# Designing an antibody Fv against a pectinesterase inhibitor domain

Target, a pectinesterase inhibitor domain-containing protein from rosids: MATTVLKNATDNLNYIEGLIKQTPDPQQERALADCAELYIPVVKYVLPQAIEALSRGHYGFAKYNIADVGKQADNCEKGFSGSSAKSPLTDRNKLVRNLSDIVVAIINVLVKG

Starting Fv, with VH and VL each numbered sequentially: VH: EVQLVESGGGLIQPGGSLRLSCVVSGFTSSYPMISWIRQAPGKGLEWVSVIYGPDKTDYADSVKGRFTISRDSSQNTLYLQMNSLRAEDTAVYYCARVLLYGDAWGQGTLVTVSS VL: DIQMTQSPSPLSASVGDRVTITCQASQDIYNSLNWYQQKPGKAPKLLIHDADSLEAGVPSRFSGSGSGTDFTFTISSLQPEDIATYYCQQDRRPQWTFGGGTKVEIK

All structures and outcomes here are computed predictions, untested by experiment.

## The VH loops and VL CDR3

Round 1. Is binding to the target enhanced by VH p.Pro32His with VH p.Tyr52Phe?

Prediction: No, diminished. In the baseline, which is the starting Fv, VH Pro32 grazes target Glu37 and VH Tyr52 rests against target Pro41 and Tyr45. The variant cannot be placed reliably, so its contacts are unknown. Either the lost tyrosine hydroxyl or the bulkier histidine could be responsible.

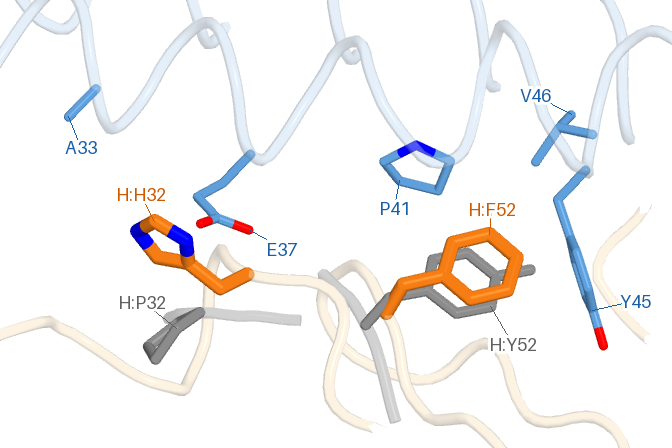
VH p.Pro32His and p.Tyr52Phe overlaid on the baseline pose near target Glu37, Pro41 and Tyr45, with old side chains gray, new ones orange and target residues blue. Throughout, dashed lines are the polar contacts of just the one model drawn; only those that persist from model to model count as bonds in the text.

Round 2. Do VH p.Ser30Gly and p.Tyr52Glu make a better or a worse binder?

Prediction: A far worse binder. VH Ser30 hydrogen-bonds to target Arg30 and Asp34, and glycine has no hydroxyl to offer. Glutamate puts a charge where an aromatic ring lay against target Pro41 and Tyr45. Both changes plausibly hurt, though no dependable pose emerges to confirm this.

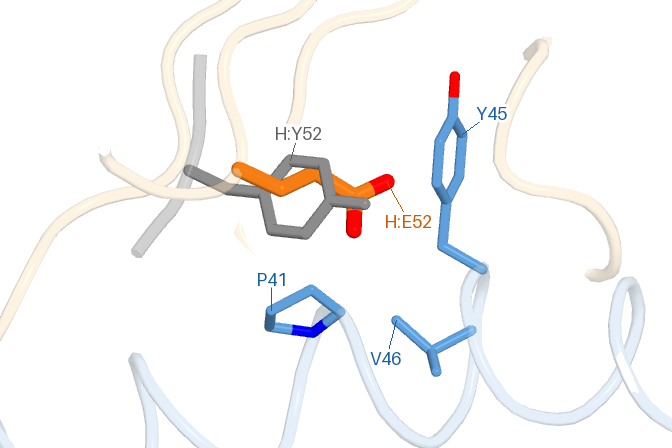
VH p.Tyr52Glu overlaid on the baseline pose beside target Pro41, Tyr45 and Val46.

Round 3. With VH p.Thr28Asp and p.Ser30Asp, does the binder become less sticky?

Prediction: Yes, much less sticky. VH Thr28 leans on target Arg30 and Ala33, next to the hydrogen bonds of VH Ser30. The variant's position is uncertain, but two added carboxylates may be repelled by target Asp34, despite the positive charge of target Arg30.

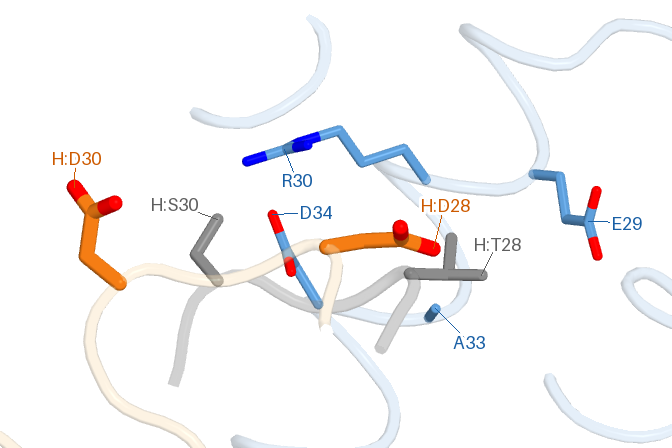
VH p.Thr28Asp and p.Ser30Asp overlaid on the baseline pose near target Glu29, Arg30, Ala33 and Asp34.

Round 4. Could VL p.Arg92Asn with VL p.Pro94Asp weaken the interaction?

Prediction: Yes, it likely weakens it greatly. In CDR3, VL Arg92 only brushes target Lys44 and Pro48, while VL Pro94 sits against target Tyr45. The new contacts are unresolved. Burying aspartate against an aromatic ring could be costly, as could losing the arginine's charge.

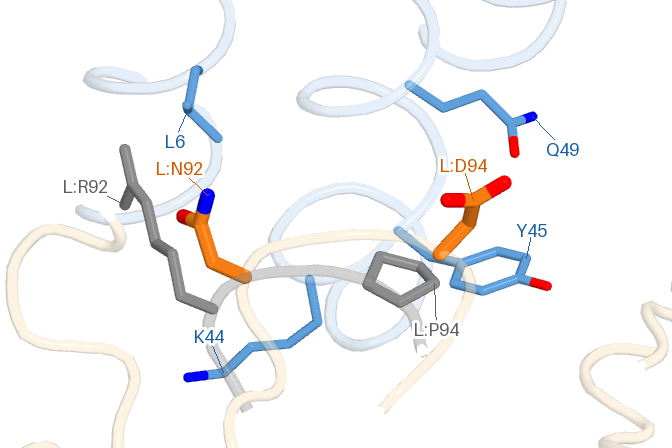
VL p.Arg92Asn and p.Pro94Asp with target Lys44, Tyr45 and Gln49.

Round 5. Is binding enhanced by VH p.Met33Leu?

Prediction: No, diminished. VH Met33 touches target Pro41 and makes a backbone hydrogen bond to target Glu37. Leucine is also hydrophobic, but its branched shape may fit less well than flexible methionine. Without a trustworthy pose, that remains an inference.

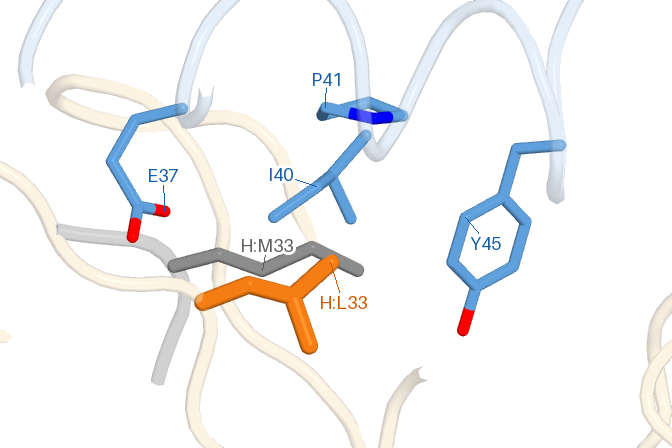
VH p.Met33Leu with target Glu37, Ile40, Pro41 and Tyr45.

Round 6. Do VH p.Ser29Asn and p.Leu100Met turn this into a better or a worse binder?

Prediction: A much worse binder. VH Ser29 nestles among target Ala33, Asp34 and Glu37, and VH Leu100, in CDR3, meets target Glu17. Asparagine may be too large for the serine's niche, but the variant has no clear placement and methionine may contribute too.

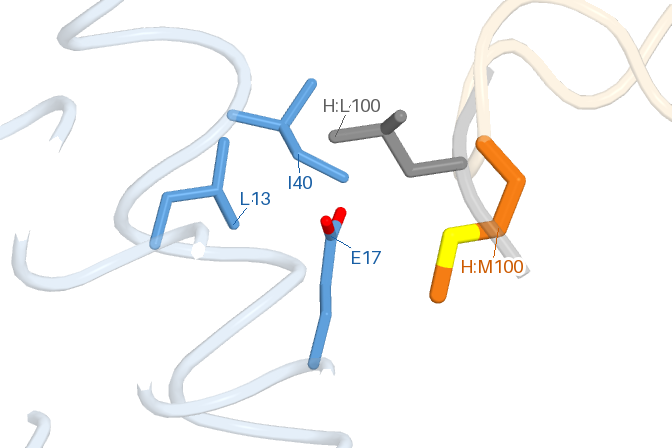
VH p.Leu100Met with target Leu13, Glu17 and Ile40.

Round 7. With VH p.Pro32Ser and p.Leu99Arg, does the binder become less sticky?

Prediction: No, it becomes stickier, and both replacements enter the baseline. VH Ser32 still only grazes target Glu37, and VH Arg99 keeps the leucine's contact with target Ile40.

The surrounding contacts shift. VH Phe27 reaches target Ala33, while target Asp34 gains a hydrogen bond from VH Ser29 and packing from VH Tyr31. In exchange, VH Thr28 leaves target Ala33, VH Ser30 loses its backbone bond to target Asp34, and VH Arg97 loses its salt bridge to target Glu37. Removing proline may let CDR1 resettle, and arginine may suit this acidic surface, but neither effect is isolated.

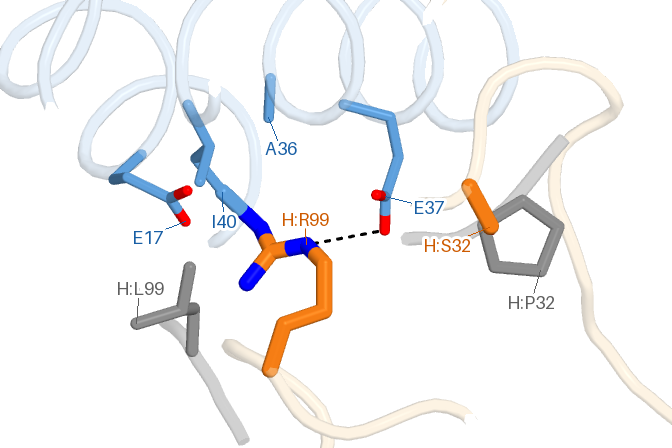
VH p.Pro32Ser and p.Leu99Arg with target Glu17, Ala36, Glu37 and Ile40.

Round 8. Could VH p.Ser29Thr with VH p.Tyr52Lys weaken the interaction?

Prediction: Yes, it likely weakens it severely. VH Ser29 now hydrogen-bonds to target Asp34 and touches target Glu37, while VH Tyr52 covers target Pro41. No reliable complex emerges. Threonine's extra methyl may crowd the site, and lysine probably substitutes poorly for a flat ring.

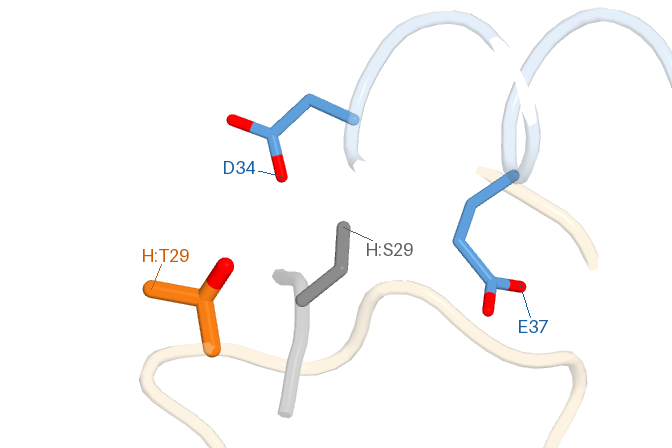
VH p.Ser29Thr overlaid on the baseline pose beside target Asp34 and Glu37.

## Around target Lys44 and Tyr45

Round 9. Is binding enhanced by VH p.Lys56Tyr with VL p.Asp91Thr?

Prediction: No, greatly diminished. VH Lys56 lies just within reach of target Asp68, and VL Asp91 forms a salt bridge with target Lys44. Each replacement removes a complementary charge, which is a plausible cause, although the variant's contacts cannot be assigned.

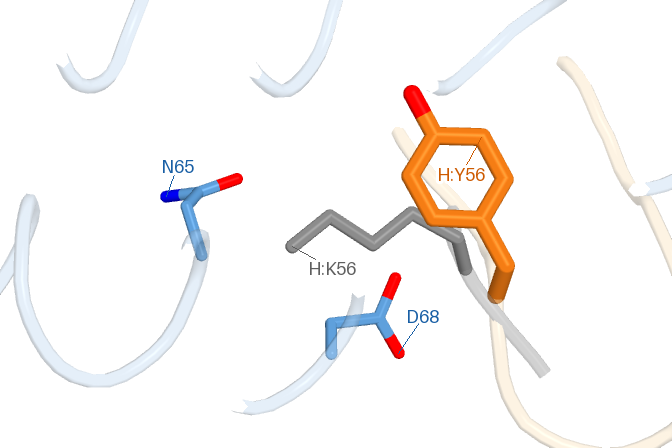
VH p.Lys56Tyr overlaid on the baseline pose near target Asn65 and Asp68.

Round 10. Does VL p.Pro94Ile make a better or a worse binder?

Prediction: A far better binder, which becomes the baseline. Proline touches target Tyr45 and Gln49, whereas isoleucine keeps only the tyrosine contact. In addition, VL Asp91 now presses against target Tyr45 and VL Arg92 gains a salt bridge to target Glu52. Isoleucine may offer the ring a good hydrophobic partner while freeing the loop to position these neighbors.

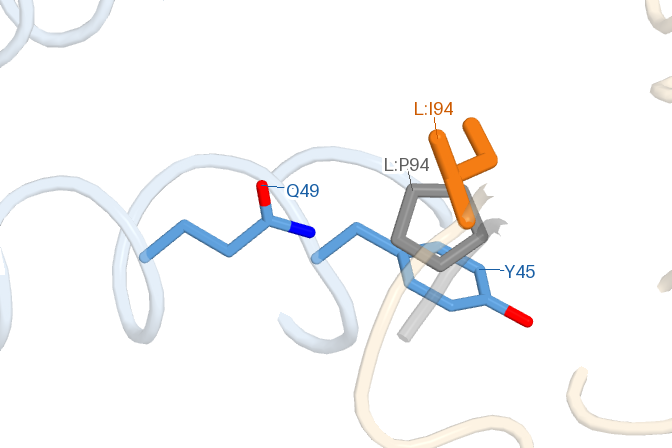
VL p.Pro94Ile with target Tyr45 and Gln49.

## VH CDR3 and the surrounding loops

Round 11. With VH p.Tyr101Lys, does the binder become less sticky?

Prediction: No, about equally sticky, and the baseline keeps tyrosine. By now VH Tyr101 only skims target Lys44, and lysine finds no lasting contact. VL Asp91 loses its packing against target Tyr45 without evident cost. VH position 101 appears peripheral in this pose.

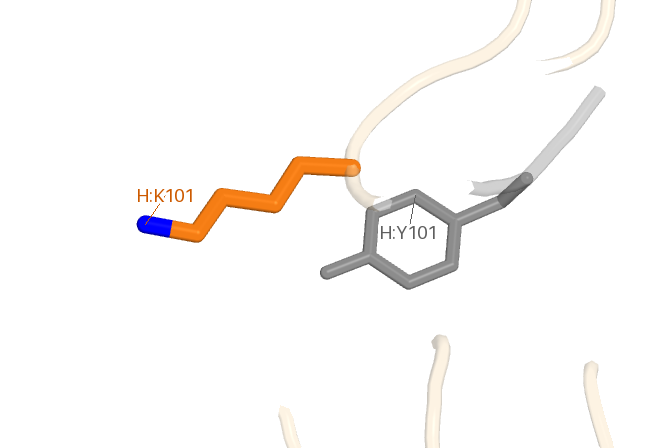
VH p.Tyr101Lys with the baseline overlaid on the new pose and no target residue close enough to draw.

Round 12. Could VH p.Asp103Ser with VL p.Ser32Leu weaken the interaction?

Prediction: Unlikely; it should strengthen it, and both replacements join the baseline. Neither position, in VH CDR3 and VL CDR1 respectively, holds a stable target contact before or after. Yet VH Arg97 regains its salt bridge to target Glu37, and VH Val98 settles against target Lys44 and Tyr45. VH Arg99 gives up salt bridges to target Glu17 and Glu37 and its contact with target Ile40. The benefit seems indirect, perhaps through reshaping of VH CDR3, and cannot be credited to either replacement alone.

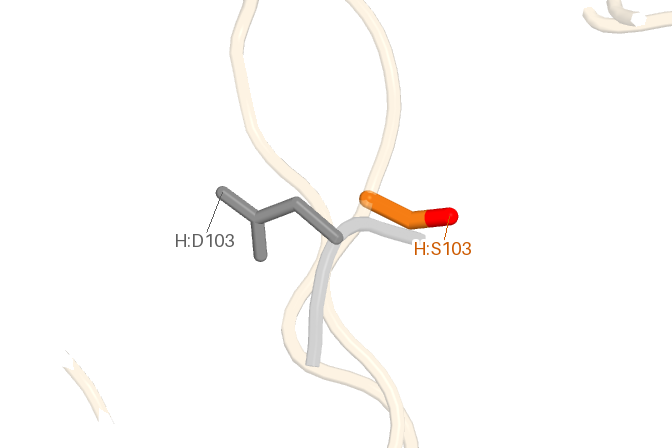
VH p.Asp103Ser, with no target residue near enough to show.

Round 13. Is binding enhanced by VH p.Ser30Asn with VH p.Leu100Ile?

Prediction: No, essentially unaltered, so the baseline stands. VH Ser30 scarcely reaches target Asp34, while asparagine makes a backbone hydrogen bond to it. Isoleucine preserves the leucine's contact with target Leu13 and backbone bond to target Lys44, and also touches target Val43. These added contacts bring no clear predicted gain.

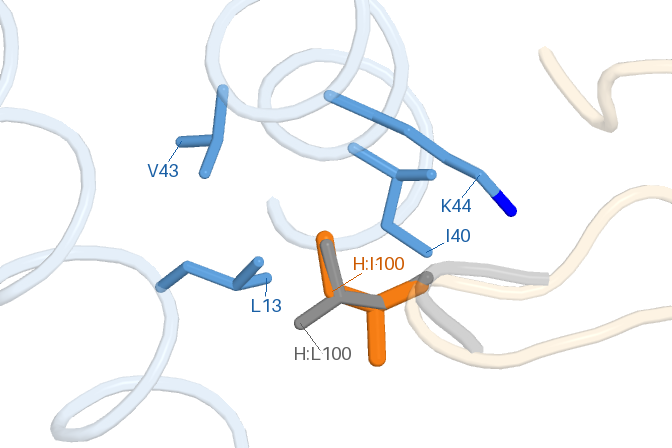
VH p.Leu100Ile with target Leu13, Ile40, Val43 and Lys44.

Round 14. Do VH p.Ser29Lys and p.Leu100Pro make a better or a worse binder?

Prediction: A far worse binder. Lysine still touches target Glu37 but loses the serine's hydrogen bond to target Asp34. Proline, which restricts the backbone and lacks an amide hydrogen, loses both target Leu13 and the bond to target Lys44. Nearby, VH Val98 and Arg99 also release target Lys44, though the arginine returns to target Ile40, and VH Phe27 leaves target Glu37. Both loops appear disturbed.

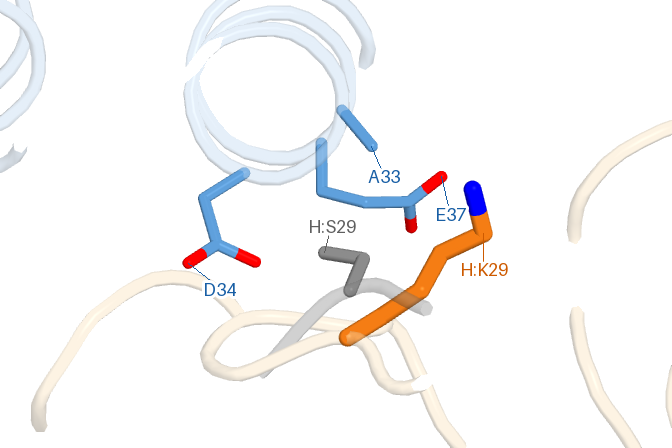
VH p.Ser29Lys with target Ala33, Asp34 and Glu37.

Round 15. With VL p.Arg93Ser, does the binder become less sticky?

Prediction: No, about equally sticky, and the baseline keeps arginine. VL Arg93 lies along target Gln49 and forms a salt bridge with target Glu52, whereas serine only brushes target Tyr45 and Gln49. The bridge may be dispensable because VL Arg92 pairs with the same glutamate.

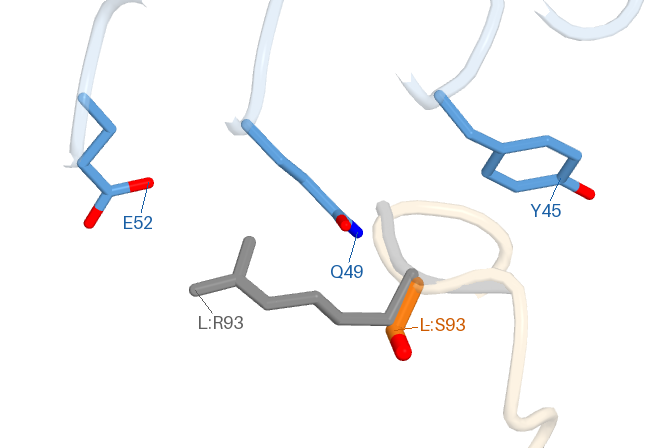
VL p.Arg93Ser with target Tyr45, Gln49 and Glu52.

## The whole interface

The best design comes from round 12 and is predicted to bind far better than the start, with a confidently modelled interface. It carries VH p.Pro32Ser, p.Leu99Arg and p.Asp103Ser, plus VL p.Ser32Leu and p.Pro94Ile.

Its sequence: VH: EVQLVESGGGLIQPGGSLRLSCVVSGFTSSYSMISWIRQAPGKGLEWVSVIYGPDKTDYADSVKGRFTISRDSSQNTLYLQMNSLRAEDTAVYYCARVRLYGSAWGQGTLVTVSS VL: DIQMTQSPSPLSASVGDRVTITCQASQDIYNLLNWYQQKPGKAPKLLIHDADSLEAGVPSRFSGSGSGTDFTFTISSLQPEDIATYYCQQDRRIQWTFGGGTKVEIK

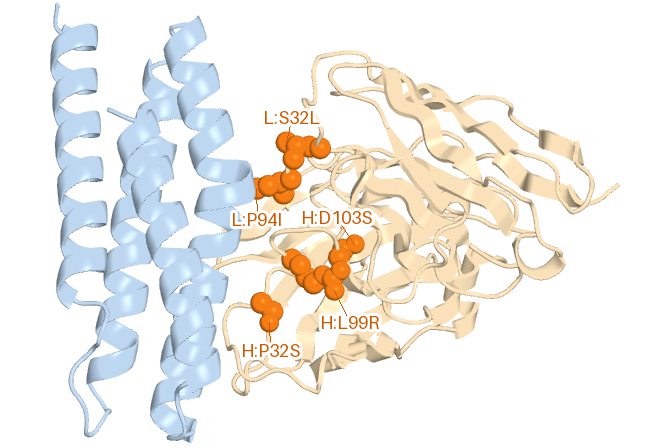
The final complex, with the target pale blue, the binder pale orange and side chains that differ from the start as orange spheres.

What does this target want from a binder?

The predictions favor nonpolar cover over the helical patch at target Pro41 and Tyr45, supplied by VH Met33, Tyr52 and Val98 and by VL Ile94, the only replacement to give a large gain alone. Around it they favor complementary charges: VL Asp91 for target Lys44, VH Arg97 for target Glu37, VH Lys56 for target Asp68, and a VL CDR3 arginine for target Glu52. They also favor a small serine at VH 29, bonded to target Asp34, and leucine or isoleucine at VH 100, against target Leu13.

They disfavor leucine at VH 33. On the weaker evidence of paired replacements, they also argue against enlarging VH Ser29, replacing VH Tyr52, removing the charges at VH 56 and VL 91, placing aspartate at VH 28 and 30 or VL 94, and putting proline at VH 100.